Mutating a nanobody against a DUF357 domain-containing protein

The target is a DUF357 domain-containing protein, possibly represented here by just one domain, and the binder is a nanobody (VHH). The site lies on the target's helices, where nonpolar and aromatic side chains sit among charged ones. None of these nanobodies has been made or tested, so every structure and binding effect is a prediction.

Target sequence: MEKLKEETLKMLEKIEPLVDRIKITDEKGEEMLTNMKAYIADSKHFLNNKDFIKAFESVVWSWAILEICEELEVLKIEK

Starting nanobody: QVQLQESGGGLVQPGGSLRLSCAASGTDLSINPVGWYRQAPGKERELVASIIPGDRTLYAESVEGRFTISRDNVKNTLYLQMNSLKPEDTAMYYCRDFFNRSWGQGTQVTVSS

Predicted complex (target, then binder):
Amino acid sequence: MEKLKEETLKMLEKIEPLVDRIKITDEKGEEMLTNMKAYIADSKHFLNNKDFIKAFESVVWSWAILEICEELEVLKIEK
Amino acid sequence: QVQLQESGGGLVQPGGSLRLSCAASGTDLSINPVGWYRQAPGKERELVASIIPGDRTLYAESVEGRFTISRDNVKNTLYLQMNSLKPEDTAMYYCRDFFNRSWGQGTQVTVSS
């Protein structure tokens, strides 16, 4: 539990600044960005409720969406 | 320990079809984000198809409408149905589990007349 909480917080700390720098490059990107933000919010919700398994899964899923969408050029991260 | 094994590649004529399979152990493909990559000789590996959380599918523009990714949760197997194959689809195809960052060994697809 402590390990999942710690890892979840670390992943949230890294992904949230990236969200602010996302540029949509395809019309599918708006939906994917919305989904990504929803999973980030879910992760925080589950952390607050001490459901560390669901909190961890949610943030991992947000990262997966970002990685996939960037590789498929549906969105990109600006510097 | 996650293991991914691809199969179903081969030689096919332009316009033909192939179905690739990726059998998995040590991971649950029914819930993990997964995808298919390909790498042609001298080129970088590229993601061509994916299933993300919520069972949403995303495809590279170059294969959209021709390729279909799917999975069989009972067999813990990921599939790529490839239709209307073109010579530019020639590559080694790999499956990937994004949760565990794991790769298979690859299966060769060759499209030539």

Numbering runs sequentially along each chain rather than following an antibody scheme. In the starting model, the nanobody's P33 in CDR1 rests on target W61 and A64. In CDR2, S50, I52, P53 and L58 cover target M32, Y39, W61, I65 and I68, while R56 forms a salt bridge with target E31. In CDR3, R96 pairs with target E67, F98 lies against target E67 and I68, and F99 meets target F56 and V60. From the framework, Y37 hydrogen-bonds to target E71, L47 contacts target I68, E71 and L72, and E64 pairs with target K28.

All mutations are in the nanobody. Each mutant is built on the running best and compared with it, beginning with the starting sequence.

1. S50G is predicted to bind more weakly. The CDR2 serine sits against target I68, and with glycine there the model cannot place the nanobody reliably, so no new contacts can be read. Removing the side chain may leave a gap over I68 or make the backbone too flexible. S50 stays.

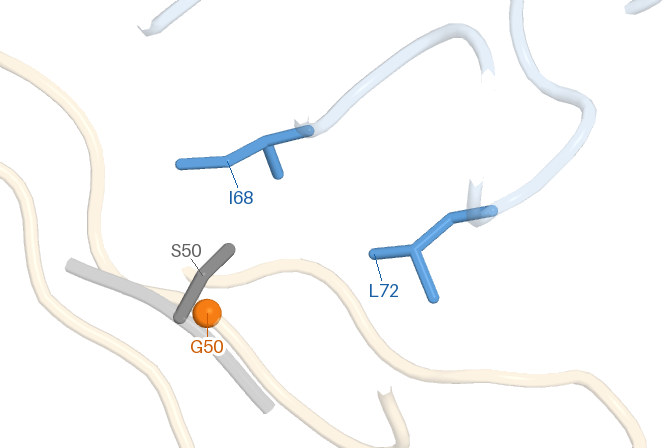
S50G beside target I68 and L72, with the old side chain in gray, the new one in orange and target residues in blue. In every panel, a dashed line is a polar contact in that particular model; the text counts only contacts that most of the models share.

2. F99I also gives weaker predicted binding. The CDR3 phenylalanine covers target F56 and V60, whereas the isoleucine mutant has no dependable docked position. Both side chains are hydrophobic, which suggests that shape matters here: a short, branched group may not reach across the patch as a flat ring does. The starting sequence remains the running best.

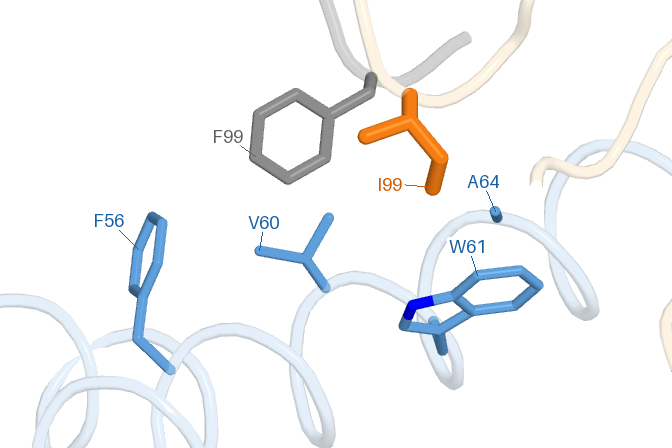
F99I near target F56, V60, W61 and A64.

3. R56I is predicted to bind more tightly. This CDR2 position gives up its salt bridge to target E31 and instead presses against target M32. Around it, the nanobody's I52 picks up target I65, L58 shifts from target M32 to K28, and framework E64 loses its salt bridge to that lysine. Exposed ion pairs often contribute little because water competes for both partners, so covering the methionine with a nonpolar group is plausibly the better trade. R56I is carried forward.

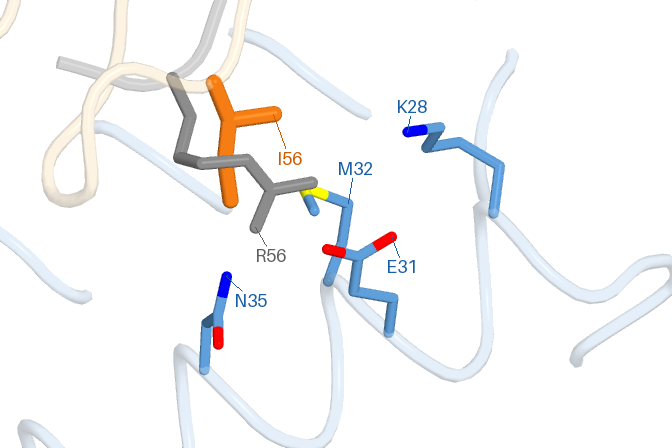
R56I with target K28, E31, M32 and N35.

4. With I31N, predicted binding tightens again. Isoleucine and asparagine at this CDR1 position both only graze target W61, and over in CDR3 both R96 and F98 lose contact with target E67. The contacts do not explain the gain, although a polar side chain may be more comfortable at a partly exposed edge. I31N joins R56I in the running best.

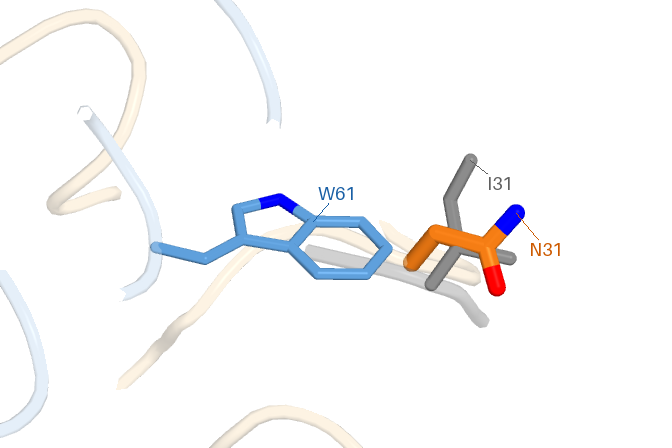
I31N next to target W61.

5. D28T leaves predicted binding essentially unchanged. Neither side chain at this CDR1 position makes lasting contact with the target, so dropping the negative charge has little to act on. The nanobody's N31 settles more closely onto target W61, without a clear benefit. The mutation is not kept.

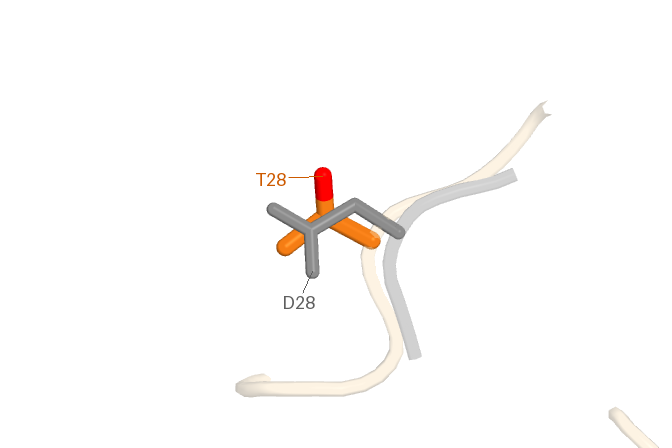
D28T, with no target residue near enough to be drawn.

6. The V34M mutant is predicted to bind more tightly. Valine and methionine at this CDR1 position both stay clear of the target, but other contacts shift. The nanobody's N31 closes onto target W61, R96 recovers its salt bridge to target E67, and F98 reaches target A64. In exchange, I52 lets go of target M32 and I68, and P53 of target Y39. The effect is presumably indirect, with the longer side chain altering how the loops are supported. V34M is added to the running best.

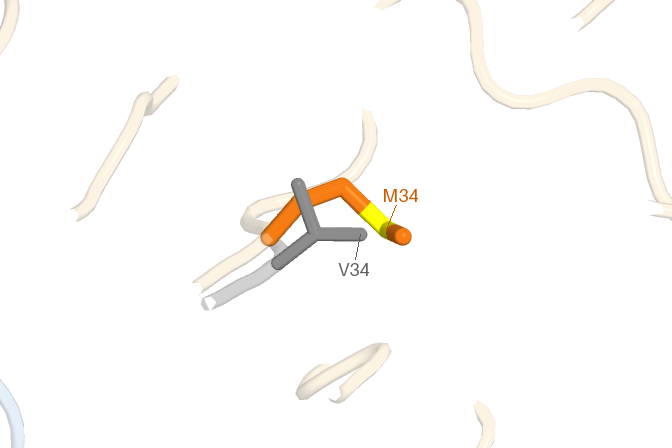
V34M, which has no target residue close enough to show.

7. P53S+F98L+F99A is predicted to bind much more weakly. In the running best, P53 of CDR2 rests on target W61, while in CDR3 F98 covers target A64, E67 and I68 and F99 covers target F56, E57 and V60. The mutant yields no trustworthy arrangement of the complex. Losing a rigid proline and both aromatic rings probably removes too much of the binding surface, though the blame cannot be divided among them. All three mutations are discarded.

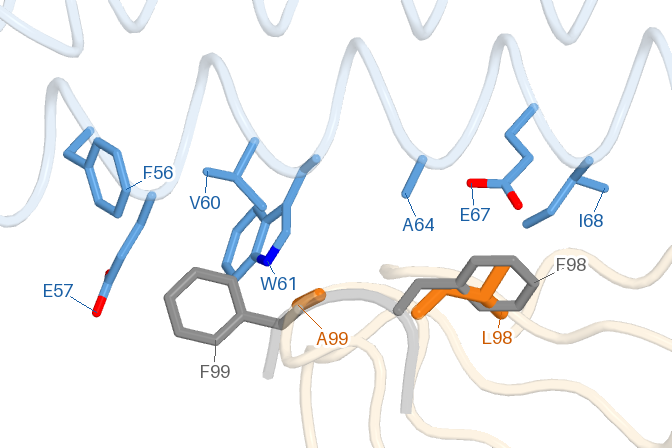
F98L and F99A against the target stretch that includes F56, V60, A64, E67 and I68.

8. For P33A+L58M+F99H, predicted binding is far weaker. In CDR1, alanine loses the proline's hold on target W61 and only brushes A64 and I68, and the nanobody's N31 also comes off W61. In CDR2, M58 keeps target M32 but leaves K28 for I68, C69 and L72. In CDR3, the smaller, more polar H99 retains only target V60, giving up F56 and E57. The methionine's wider reach may fail to offset the thinner coverage elsewhere, but no mutation is isolated. The running best stands.

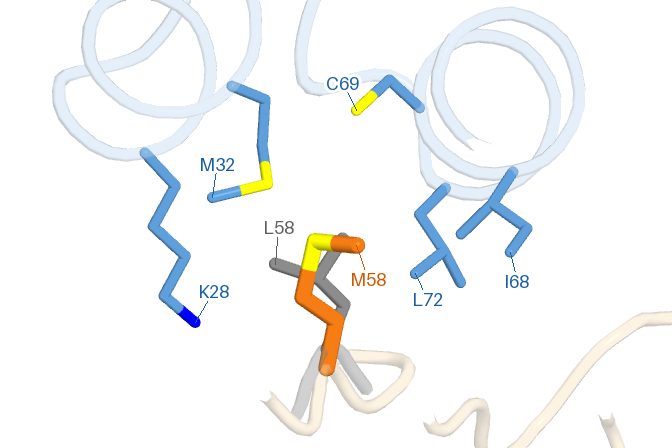
L58M among target K28, M32, I68, C69 and L72.

9. P53H+F98W+F99L likewise weakens predicted binding sharply. H53 contacts target N35, Y39 and W61 and hydrogen-bonds to N35, while W98 stays on target A64 and I68 and hydrogen-bonds to E67. However, L99 keeps target E57 and V60 without reaching F56. The nanobody's I52 moves from target I65 to W61, N31 leaves W61, and L58 leaves target M32. The new hydrogen bonds seem poor compensation for the disturbed packing, although any of the three mutations could be responsible. None is retained.

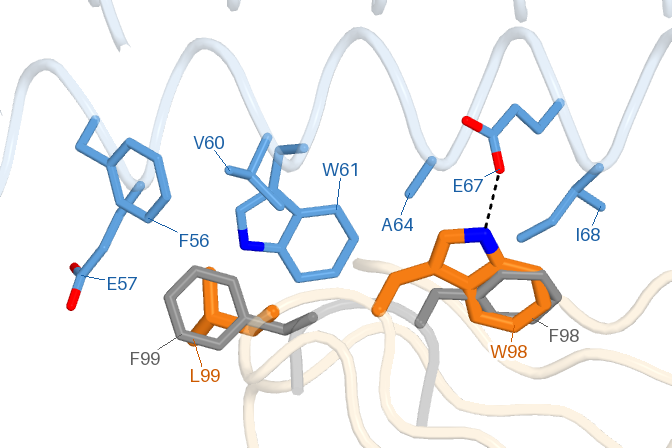
F98W and F99L with target F56, E57, V60, W61, A64, E67 and I68.

10. R96N on its own is predicted to bind far more weakly. The CDR3 arginine forms a salt bridge with target E67, and the short, neutral asparagine does not engage the target. The nanobody's R101 takes up E67 instead and I52 regains target M32, but F98 loses target A64 and E67, and F99 loses target F56. The arginine may therefore help seat the CDR3 rings, which a salt bridge from another position apparently cannot do. R96 is kept.

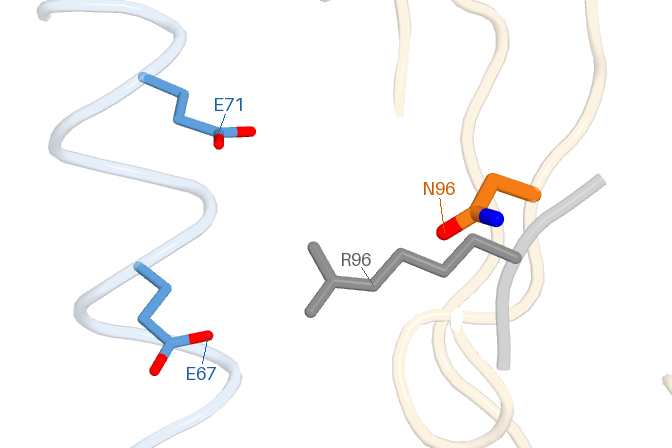
R96N facing target E67 and E71.

11. N31A weakens predicted binding. Asparagine in CDR1 now lies against target W61, whereas alanine makes only glancing contact, and nothing else changes appreciably. A methyl group is probably too short to cover the tryptophan. The larger isoleucine also fared less well than asparagine, so size alone is unlikely to be the explanation. N31 remains.

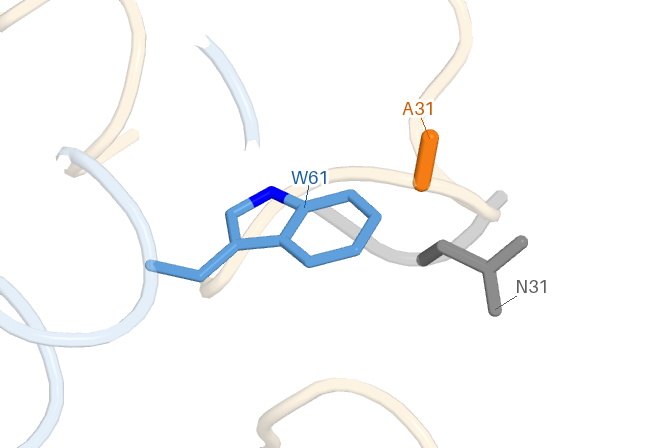
N31A beside target W61.

12. S30G+F99Y+R101N is predicted to bind more tightly. Position 30 in CDR1 and position 101 in CDR3 have no persistent target contact before or after. Y99 covers target F56, E57 and V60 just as phenylalanine does, and the nanobody's I52 regains target M32. Tyrosine preserves the ring while adding a hydroxyl that can face water, but the gain could equally come from the glycine's backbone freedom or the removal of a charge. All three mutations enter the running best together.

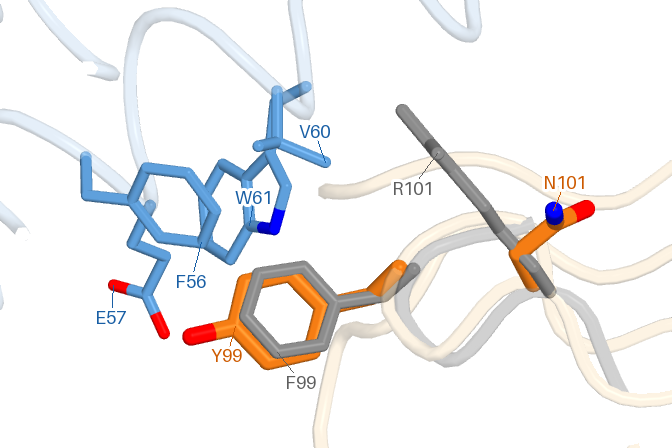
F99Y and R101N, shown with target F56, E57, V60 and W61.

13. Predicted binding becomes much weaker with P53Y. The tyrosine keeps the proline's contact with target W61 and also stacks against and hydrogen-bonds to target Y39. Yet the rest of CDR2 is rearranged: I52 trades target M32 and I65 for I68, and L58 trades target M32 for V74. In CDR3, Y99 gains target W61. Proline restricts the backbone, and the likely reading is that it holds CDR2 in a shape that matters more than the added contacts. P53 stays.

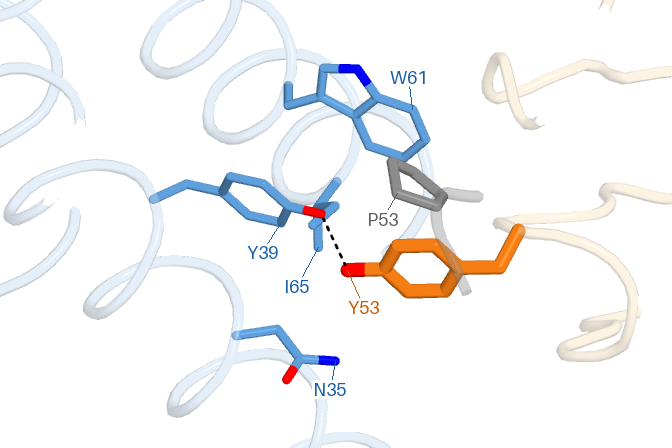
P53Y among target N35, Y39, W61 and I65.

14. P53K+Y59Q+R96Q is also predicted to bind much more weakly. K53 lies along target Y39 and W61, and Q59 in CDR2 merely skims target L72, as the tyrosine does, while the nanobody's L58 gains that leucine. Q96 forfeits the salt bridge to target E67, F98 comes away from E67 too, and Y99 loses target F56. Single mutants at positions 53 and 96 are each costly, so either change could account for the result. The mutant is set aside.

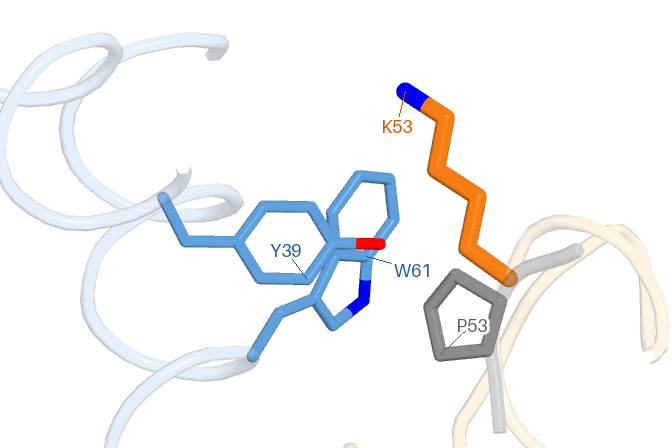
P53K next to target Y39 and W61.

15. R96A is predicted to bind more weakly, though the drop is smaller than for R96N. Alanine cannot pair with target E67, and the nanobody's F98 again loses target A64 and E67. This time position 99 keeps target F56, which may explain the milder cost, although the two mutants are built on different backgrounds. Both suggest that the arginine supports neighbouring contacts as well as supplying a charge. The running best is unchanged.

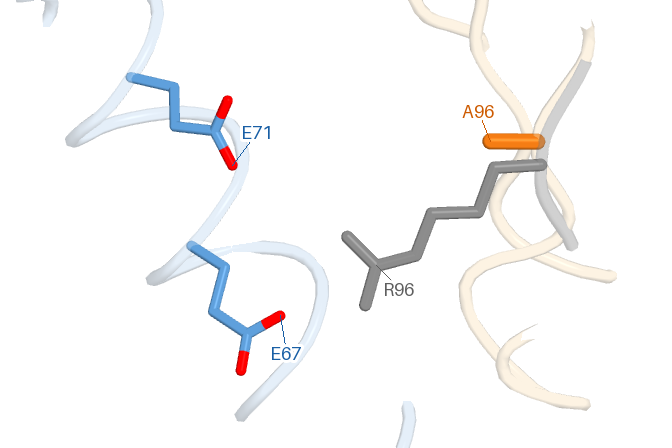
R96A opposite target E67 and E71.

16. L58Y produces far weaker predicted binding. The tyrosine keeps the CDR2 leucine's contacts with target K28 and M32 and adds a hydrogen bond to target E31, but the nanobody's I52 loses M32. The bulky ring may crowd this corner, and an exposed hydrogen bond may offer little in return. The contacts only partly explain so large a drop. L58 is retained.

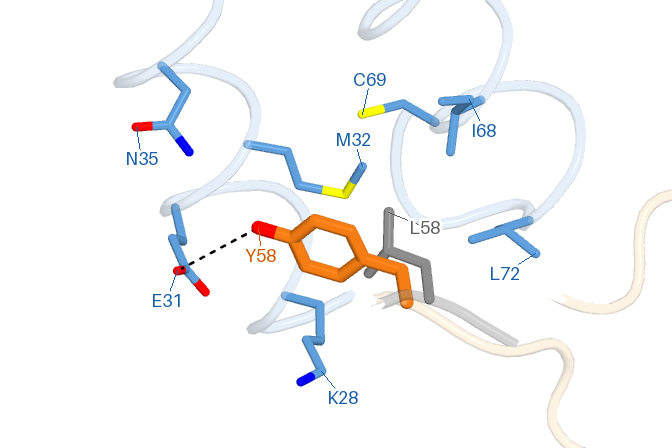
L58Y with target residues including K28, E31, M32 and I68.

17. Y59R makes no real difference to predicted binding. Both side chains at this CDR2 position have only marginal contact with target L72, and the rest of the interface holds. The position seems peripheral enough to accept a charge in place of a ring. The running best keeps Y59.

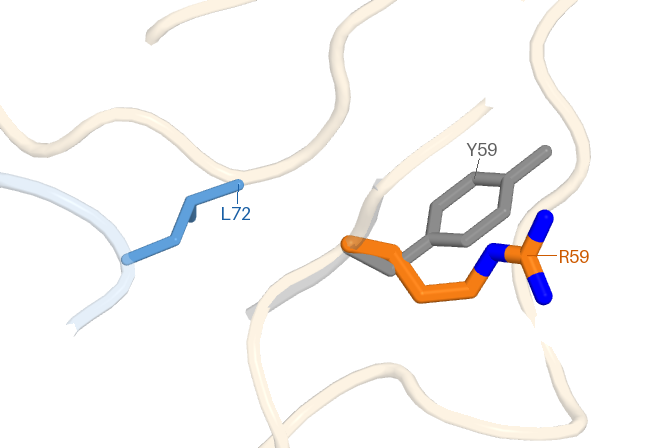
Y59R near target L72.

18. The P53L+I56R+Y59L mutant is predicted to bind far more weakly. L53 leaves target W61 for N35 and Y39, and the nanobody's I52 loses target I65. R56 restores the original salt bridge to target E31 at the expense of contact with M32, while L59 still only brushes target L72. Earlier single mutants point to the lost proline and the restored arginine as the likely causes, though their shares are unknown. These CDR2 mutations are dropped.

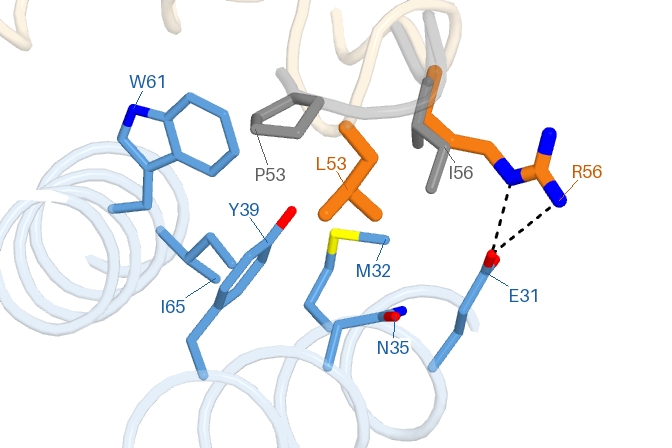
P53L and I56R with target E31, M32, N35, Y39, W61 and I65.

19. With N31E, predicted binding stays about the same. Glutamate lies against target W61 as asparagine does, with no other contact changes. This edge of CDR1 appears to accept either a neutral or an acidic polar side chain that reaches the tryptophan. N31 is left in place.

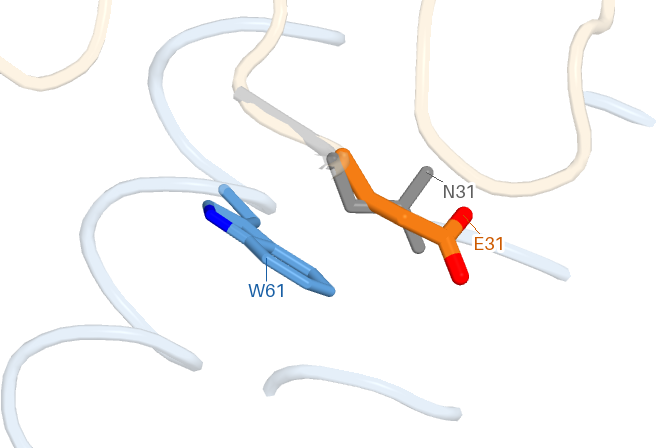
N31E alongside target W61.

The best design overall is mutant 12, which carries S30G+I31N+V34M+R56I+F99Y+R101N relative to the start. It is predicted to bind much more tightly than the starting nanobody, and its interface is modelled with confidence.

Final nanobody: QVQLQESGGGLVQPGGSLRLSCAASGTDLGNNPMGWYRQAPGKERELVASIIPGDITLYAESVEGRFTISRDNVKNTLYLQMNSLKPEDTAMYYCRDFYNNSWGQGTQVTVSS

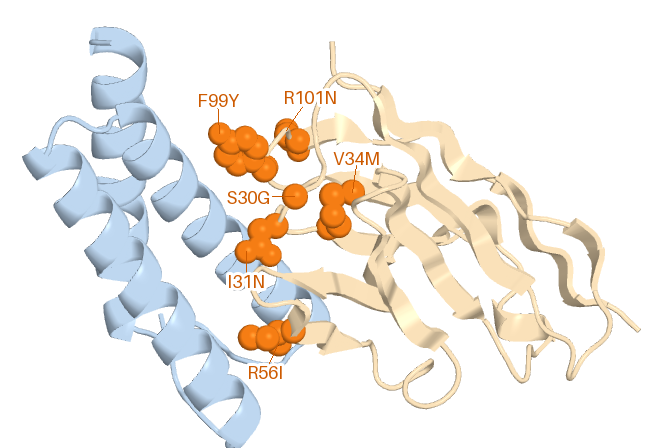
The whole final complex, with the target in pale blue, the nanobody in pale orange and side chains that differ from the start as orange spheres.

For this target, the predictions favor close coverage of the nonpolar helical surface, with a well-placed salt bridge at its edge. In CDR3, they favor arginine at 96 paired with target E67, and phenylalanine or tyrosine at 99 over target F56, E57 and V60. F98 covers target A64, E67 and I68, though it is only ever replaced alongside other mutations. In CDR2, they favor serine over glycine at 50 against target I68, proline at 53 against target W61, and aliphatic side chains around target M32, with isoleucine at 56 and leucine at 58. In CDR1, they favor a polar residue at 31 that reaches target W61, either asparagine or glutamate, and methionine at 34 behind the contact surface.

The nanobody's P33 on target W61 and A64, I52 on target M32 and I65, and framework Y37 and L47 around target E71 complete the modelled interface, but none is varied alone. Positions 28 and 59 tolerate the single substitutions tried. The predictions argue against replacing P53 or R96, giving up the six-membered ring at 99, or trimming positions 31 and 50. They also discourage reaching for target E31, N35 or Y39 with new polar contacts at the expense of the packing already in place.